The target is a nucleotide-binding universal stress protein of the UspA family, from Lentzea.

Target sequence: MSDNELRPIVVGVDGSAAGAAAFRWAAAEARRWGCSLDAISVWHMDYGVMTNPRAVASGLDPASMEAENRSVLEAATADAEDADVRRILIEGDAKKLLVEMSRDARMLVVGNRGRGTVSELLLGSVSAYCVHHATCPVVVVKTP

The starting design is a 91-residue minibinder: SNLDPEILRKRDEFKKALEEGASLEKRLEVLNELMQLMQEALDRGEELPQVIFVIKYPDGIGRIIFPKTGIPEVANEVTKALEKGLEVEVH

Computed backbone of the complex, before any changes:
């Protein structure tokens, strides 16, 4: 028996315009399916900064960096309207975590990260990895 | 895959229907046949050939859809795009 109503849509969010377009599309889609939306933001900690006392005193400690990234996630997902959004902040490797967290998802939605993308089919490194490795449908939202 | 050639022939039939400006009814019919073949292949445990859908919006925003294993979801998205009169390509 399928648990279709329990399978979420997963969207990668990074504060970019492409990520914002991906989020808005995914939210509308989640409303149409009647499912939740897992908005996942992945950030990376520079461990050299963590061992530098002056960097910590300047607010570059792990807790301050996490709080800043959570603020970005909250801002990027503020336009959820009535979609059932779960906001998930994780430190790590974005492409691997997005694939892992989408294993049982209805679909994985990512932006194309496209400053250098002049071809309609050219993908950034995160989206290319997701396309290659995800086991659910991948929707790449492309901005002008 | 035992169904790969049949899937690719149907994909080409859908591409032709899109390029020739066939009626919405005909485009949806061929799309549904393609989706049924892809679902049948998955039901047999076969790997799908790569079939990619591109949907273009007038404001320059587009979507590139890689079906993988989610045929009903992809069928819904492409059908919705065709019914809205959006430009759709298949590769």
């Amino acid at each position: 028996m399928s648990d279709n109503e329990l399978r979420p849509i997963v969207v990668g969010v990074d504060g970019s315009a492409a990520g914002a377009a991906a989020f808005r599309w995914a939210a509308a889609e989640a409303r149409r399916w009647g499912c939740s939306l897992d908005a996942i933001s992945v950030w990376h900690m520079d461990y050299g900064v963590m061992t530098n006392p002056r960097a910590v005193a300047s607010g570059l400690d792990p807790a301050s960096m996490e709080a800043e990234n959570r603020s970005v996630l909250e801002a990027a997902t503020a336009d959820a309207e009535d979609a059932d959004v779960r906001r998930i902040l994780i430190e790590g490797d974005a492409k691997k975590l997005l694939v892992e967290m989408s294993r049982d998802a209805r679909m994985l939605v990512v932006g194309n990260r496209g400053r250098g993308t002049v071809s309609e089919l050219l993908l950034g490194s995160v989206s290319a990895y997701c396309v290659h490795h995800a086991t659910c449908p991948v929707v790449v939202v492309k901005t002008p | 895959s035992n169904l790969d050639p049949e899937i690719l022939r149907k994909r080409d039939e859908f591409k032709k229907a899109l390029e020739e400006g066939a009626s919405l009814e005909k485009r949806l019919e061929v799309l549904n046949e393609l989706m049924q073949l892809m679902q049948e292949a998955l039901d047999r445990g076969e790997e799908l050939p790569q079939v990619i859908f591109v949907i273009k919006y007038p404001d320059g925003i587009g979507r590139i859809i890689f079906p993988k294993t989610g045929i009903p979801e992809v069928a819904n998205e492409v059908t919705k795009a065709l019914e809205k009169g959006l430009e759709v390509e298949v590769h």

The site centres on the target strand running from V138 to K142, which pairs with the binder's second strand. Beside it lie the target loop from A134 to P137, a helix bearing W25, E29, R32 and W33, and the positively charged R7 and R106. All structures and binding effects here are computed rather than measured. Each variant is compared with its parent, the best design up to that point.

## Variant 1: K68F

Q: In a binder loop, K68 hydrogen-bonds to the backbone of target V131 and A134 and rests against C136 and P137. Does K68F weaken the interaction between the binder and the target?

A: Yes, it greatly weakens the predicted interaction, and no reliable bound structure emerges. A phenyl ring cannot donate hydrogen bonds to backbone carbonyls as lysine does, which probably explains the loss.

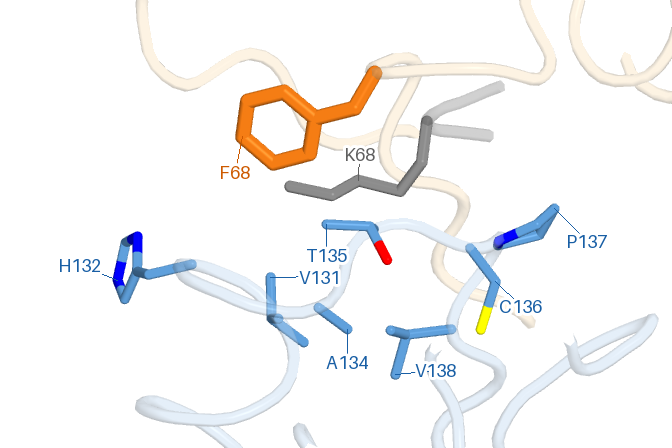
Binder K68F, with the old side chain in gray, the new one in orange, and target V131, H132 and A134 through V138 in blue. The close-ups each come from a single predicted structure, whose polar contacts are dashed; only those that persist from model to model count as bonds in the text.

## Variant 2: T69H

Q: The binder's next loop residue, T69, hydrogen-bonds to the backbone of target T135. Is binding to the target diminished in the T69H variant?

A: Yes, predicted binding is diminished. The binder's placement becomes uncertain, but the larger histidine may fit poorly so close to the target backbone.

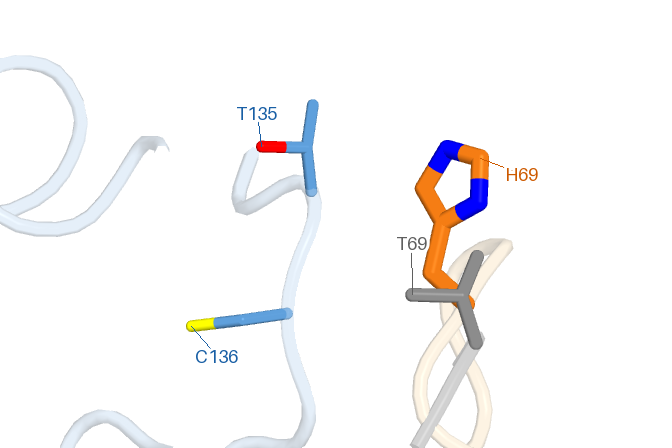
Binder T69H beside target T135 and C136.

## Variant 3: F66L

Q: On the binder's second strand, F66 nestles against target V131, V138 and V140 and pairs its backbone with V138. Does F66L reduce binding to the target?

A: Yes, it sharply reduces computed binding, leaving no dependable model of the complex. Leucine is also hydrophobic, so the valine patch seems to need the reach or flat shape of the phenyl ring.

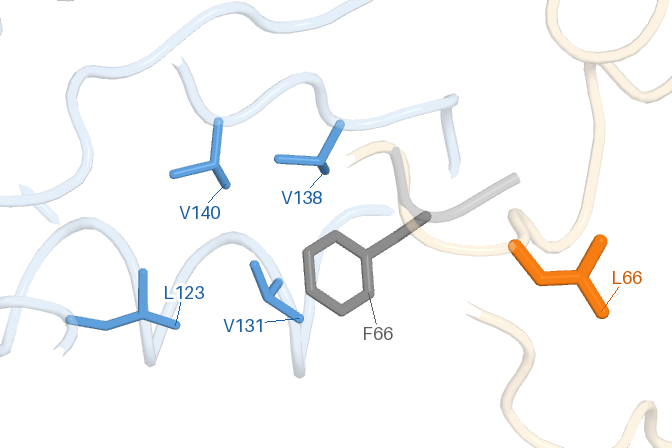
Binder F66L among target L123, V131, V138 and V140.

## Variant 4: G62A/E77R

Q: Binder G62, on the second strand, pairs its backbone with target K142. Binder E77, on the third helix, touches target W25 and lies near the like-charged E29. Does G62A/E77R weaken the interaction?

A: Yes, the modelled interaction is much weaker. With simultaneous replacements and no trustworthy structure, this variant alone cannot show which is responsible.

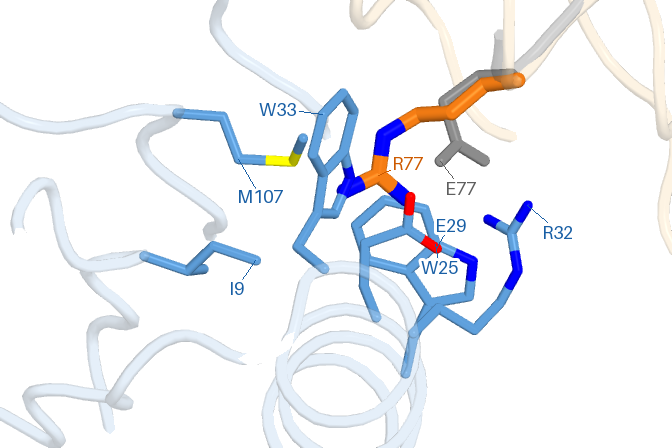
Binder E77R in the double variant, laid onto the parent's pose, with target I9, W25, E29, R32, W33 and M107.

## Variant 5: E77R

Q: Here binder E77, next to target W25 and E29, is replaced on its own. Is binding diminished in the E77R variant?

A: Yes, it is predicted to be diminished, and the new contacts are unresolved. Arginine might attract target E29, but nearby R32 could repel it. The loss is smaller than with G62A/E77R, suggesting that alanine adds a cost in that pair, for reasons the contacts do not reveal.

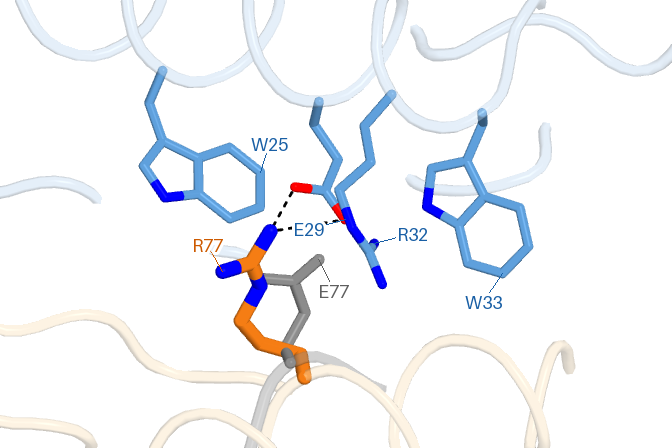
Binder E77R near target W25, E29, R32 and W33.

## Variant 6: E73K/E77V

Q: On the binder's third helix, E73 forms salt bridges with target R7 and R106 and touches W33 and M107, while binder E77 leans on target W25. Does E73K/E77V reduce binding?

A: Yes, predicted binding falls steeply, with no clear docking arrangement. Lysine brings positive charge toward the target's arginines, and valine is poorly suited to a helix. Either could contribute.

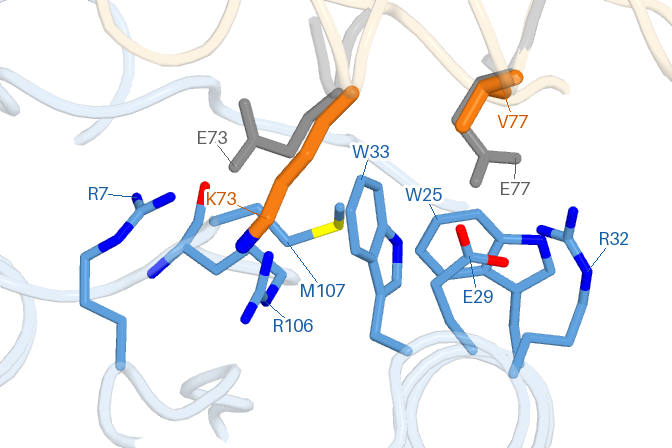
Binder E73K/E77V, laid onto the parent's pose, with target R7, W25, E29, R32, W33, R106 and M107.

## Variant 7: I61L/T69N

Q: Binder I61, on the second strand, only grazes target V141, K142 and P144, and binder T69 bonds to the backbone of target T135. Does I61L/T69N weaken the interaction?

A: No, the predicted interaction tightens, and this variant becomes the parent. Binder L61 now sits against target T143, while binder N69 makes only faint contact with target T135. Leucine's different branching may suit the end of the target strand, though neither replacement is tested alone.

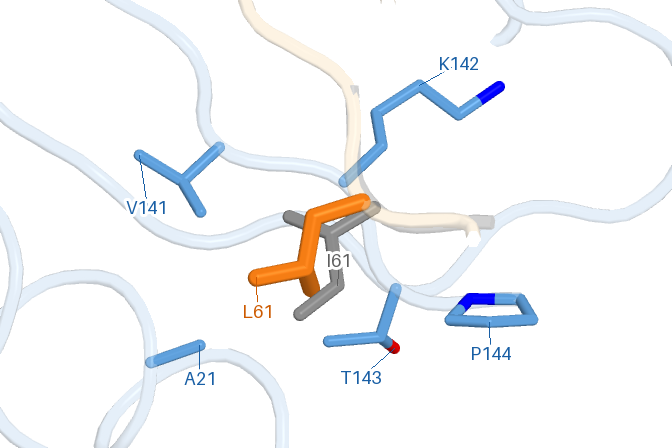
Binder I61L with target A21 and V141 through P144.

## Variant 8: V74Y

Q: Binder V74, on the third helix, rests on target P137. Is binding diminished in the V74Y variant?

A: Yes, computed binding is greatly diminished, and the binder cannot be placed reliably. Tyrosine is probably too large for the space between the binder helix and the target proline.

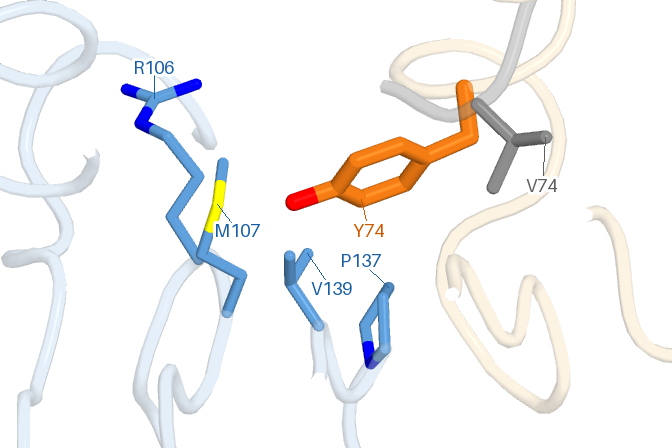
Binder V74Y near target R106, M107, P137 and V139.

## Variant 9: G60H/E73M

Q: Binder G60, on the second strand, brushes target K142 and P144, while binder E73 pairs with target R7 and R106. Does G60H/E73M reduce binding?

A: Yes, it strongly reduces predicted binding and yields no convincing complex. Methionine cannot keep the salt bridges, and histidine may crowd the strand or restrict a backbone shape that glycine allows. Their effects cannot be separated here.

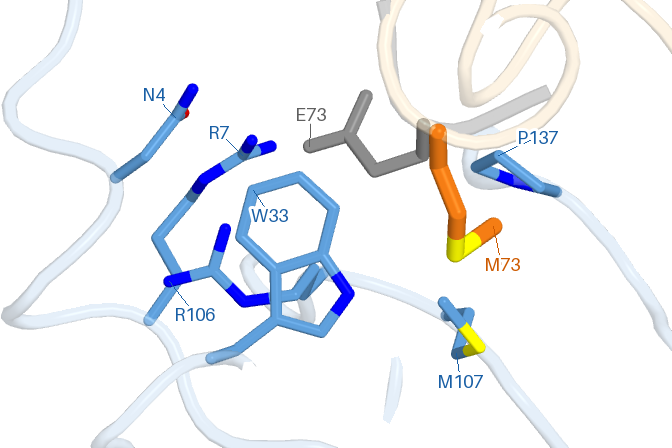
Binder E73M in the double variant, laid onto the parent's pose, with target N4, R7, W33, R106, M107 and P137.

## Variant 10: F66W

Q: Binder F66 covers the patch formed by target V131, V138 and V140. Does F66W weaken the interaction?

A: Yes, the modelled interaction weakens severely, and its geometry is uncertain. Since both the smaller leucine and the larger tryptophan fare badly, the patch appears closely matched to phenylalanine.

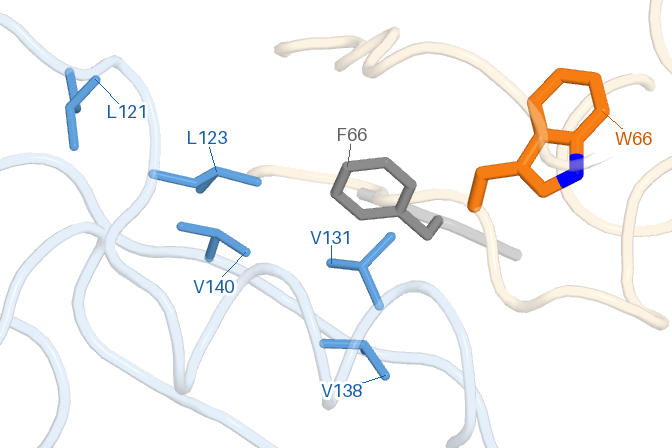
Binder F66W among target L121, L123, V131, V138 and V140.

## Variant 11: G62E

Q: Binder G62 holds target K142 through a hydrogen bond between their backbones. Is binding diminished in the G62E variant?

A: No; predicted binding is enhanced, and G62E is carried forward. Binder E62 keeps the backbone bond and adds a salt bridge to the same lysine, while binder H91 gains contact with target V118. The charge pairing is a plausible reason, and one that alanine could not supply.

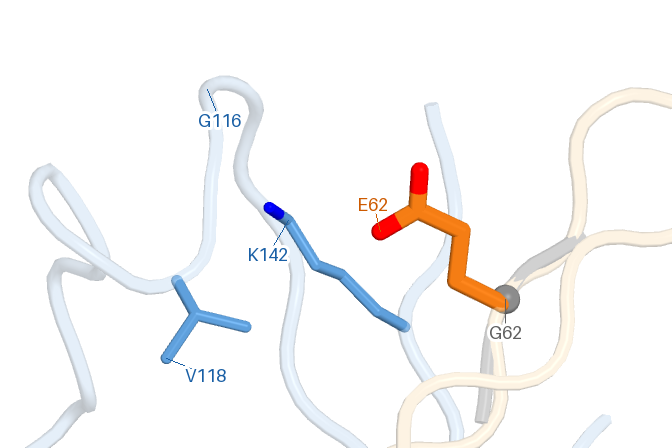
Binder G62E with target G116, V118 and K142.

## Variant 12: V54L/E73F

Q: Binder V54, on the first strand, touches target V118. Binder E73 bridges to target R7 and R106 and lies against W33. Does V54L/E73F reduce binding?

A: Yes, it reduces computed binding. Binder L54 has no lasting target contact, and F73 keeps only its contact with target W33. Binder V74 also leaves target P137, and binder K80 loses its salt bridge to target E29. The third helix may have shifted, but neither replacement can be singled out.

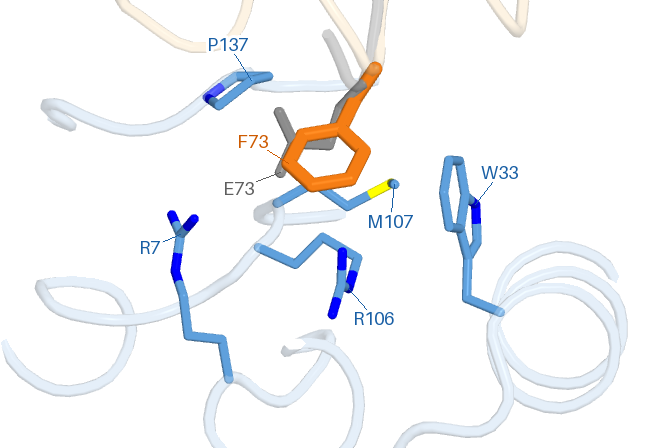
Binder E73F near target R7, W33, R106, M107 and P137.

## Variant 13: R63A

Q: Binder R63, on the second strand, lies against target W25 and V139. Does R63A weaken the interaction?

A: No, the predicted interaction tightens greatly, making this the new parent. Binder A63 still touches target W25, and binder Y57 now both presses against that tryptophan and hydrogen-bonds to it. Binder L61 gains contact with target V141, although binder N69 loses a hydrogen bond that the parent makes to the target T135 backbone. Removing the long, charged arginine probably lets its neighbours close in around the target's indole ring.

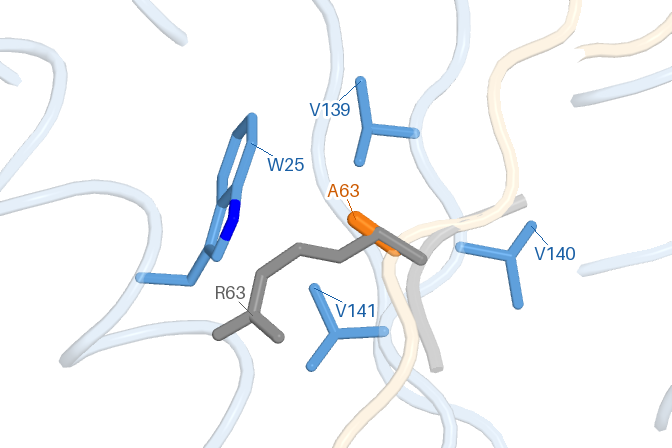
Binder R63A with target W25, V139, V140 and V141.

## Variant 14: E73A

Q: In this parent, binder E73 forms a salt bridge with target R7 and touches W33. Is binding diminished in the E73A variant?

A: No, predicted binding is essentially undiminished, and the parent stays. Binder A73 keeps contact with target W33 without the salt bridge. That bridge seems dispensable here, so the earlier losses involving this position may reflect the particular replacements, their partners or the different parents.

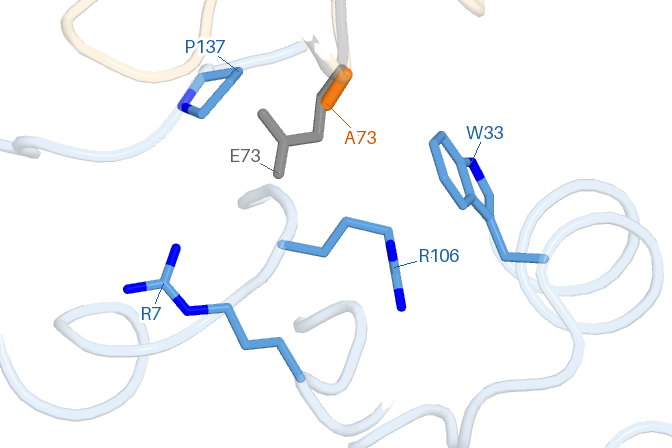
Binder E73A near target R7, W33, R106 and P137.

## Variant 15: E77D

Q: Binder E77 now touches target W25 and M107, forms a salt bridge with R32 and hydrogen-bonds to W33, while remaining near E29. Does E77D reduce binding?

A: No, computed binding holds about level, and the replacement is not kept. The shorter binder D77 gives up those favorable contacts and stays near target E29. Binder N69 regains a hydrogen bond to the target T135 backbone, while binder K68 loses one to target H132. The contacts do not readily explain so little change.

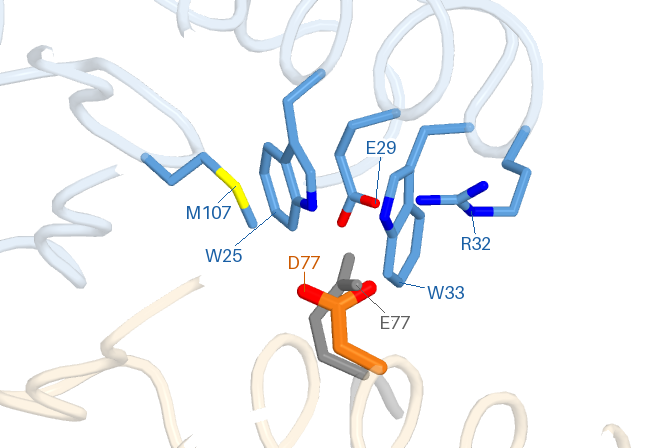
Binder E77D with target W25, E29, R32, W33 and M107.

## Variant 16: K80E

Q: Binder K80, on the third helix, rests against target R32. Does K80E weaken the interaction?

A: No, the predicted interaction is essentially unaffected, and the parent is retained. Binder E80 also rests against target R32 without forming a salt bridge, suggesting that charge matters little here.

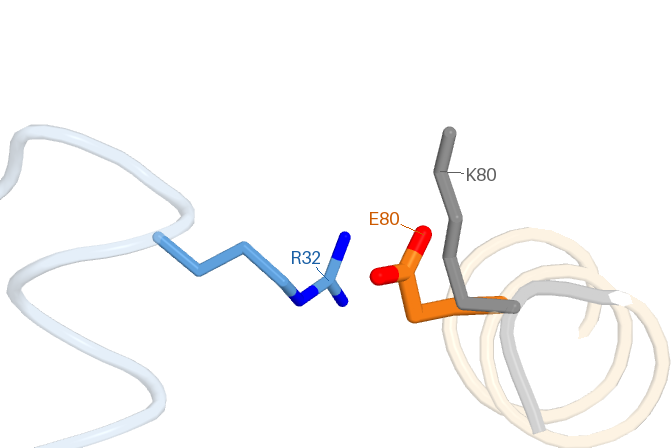
Binder K80E beside target R32.

## What the target wants

The best design is variant 13, carrying I61L/G62E/R63A/T69N, and it is predicted to bind far better than the start.

Its sequence: SNLDPEILRKRDEFKKALEEGASLEKRLEVLNELMQLMQEALDRGEELPQVIFVIKYPDGLEAIIFPKNGIPEVANEVTKALEKGLEVEVH

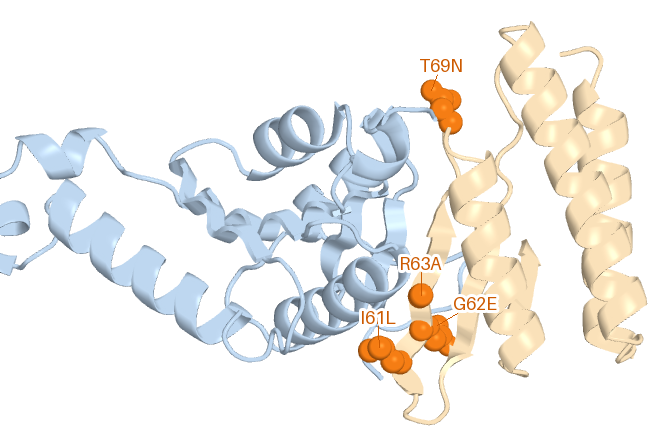
The whole final complex, with the target in pale blue, the binder in pale orange and the side chains that differ from the start as orange spheres.

The predictions favor a binder strand whose backbone pairs with target K142, V140 and V138 through binder positions 62, 64 and 66. They favor phenylalanine at binder 66 for the valine patch, lysine at 68 for the target's backbone carbonyls, and a compact valine at 74 against target P137.

They also favor a small side chain at binder 63, apparently leaving room for binder Y57 to meet target W25, and glutamate at binder 62, although its salt bridge does not persist in the final model. Leucine at binder 61 and a small polar asparagine at 69 are favored as a pair.

The binder's third helix is more forgiving at 73, 77 and 80, where the best design tolerates alanine, aspartate and glutamate respectively, each tried alone. In the binder, the predictions argue against leucine or tryptophan at 66, arginine at 63 or 77, and the aromatic rings tried at 68, 69 and 74.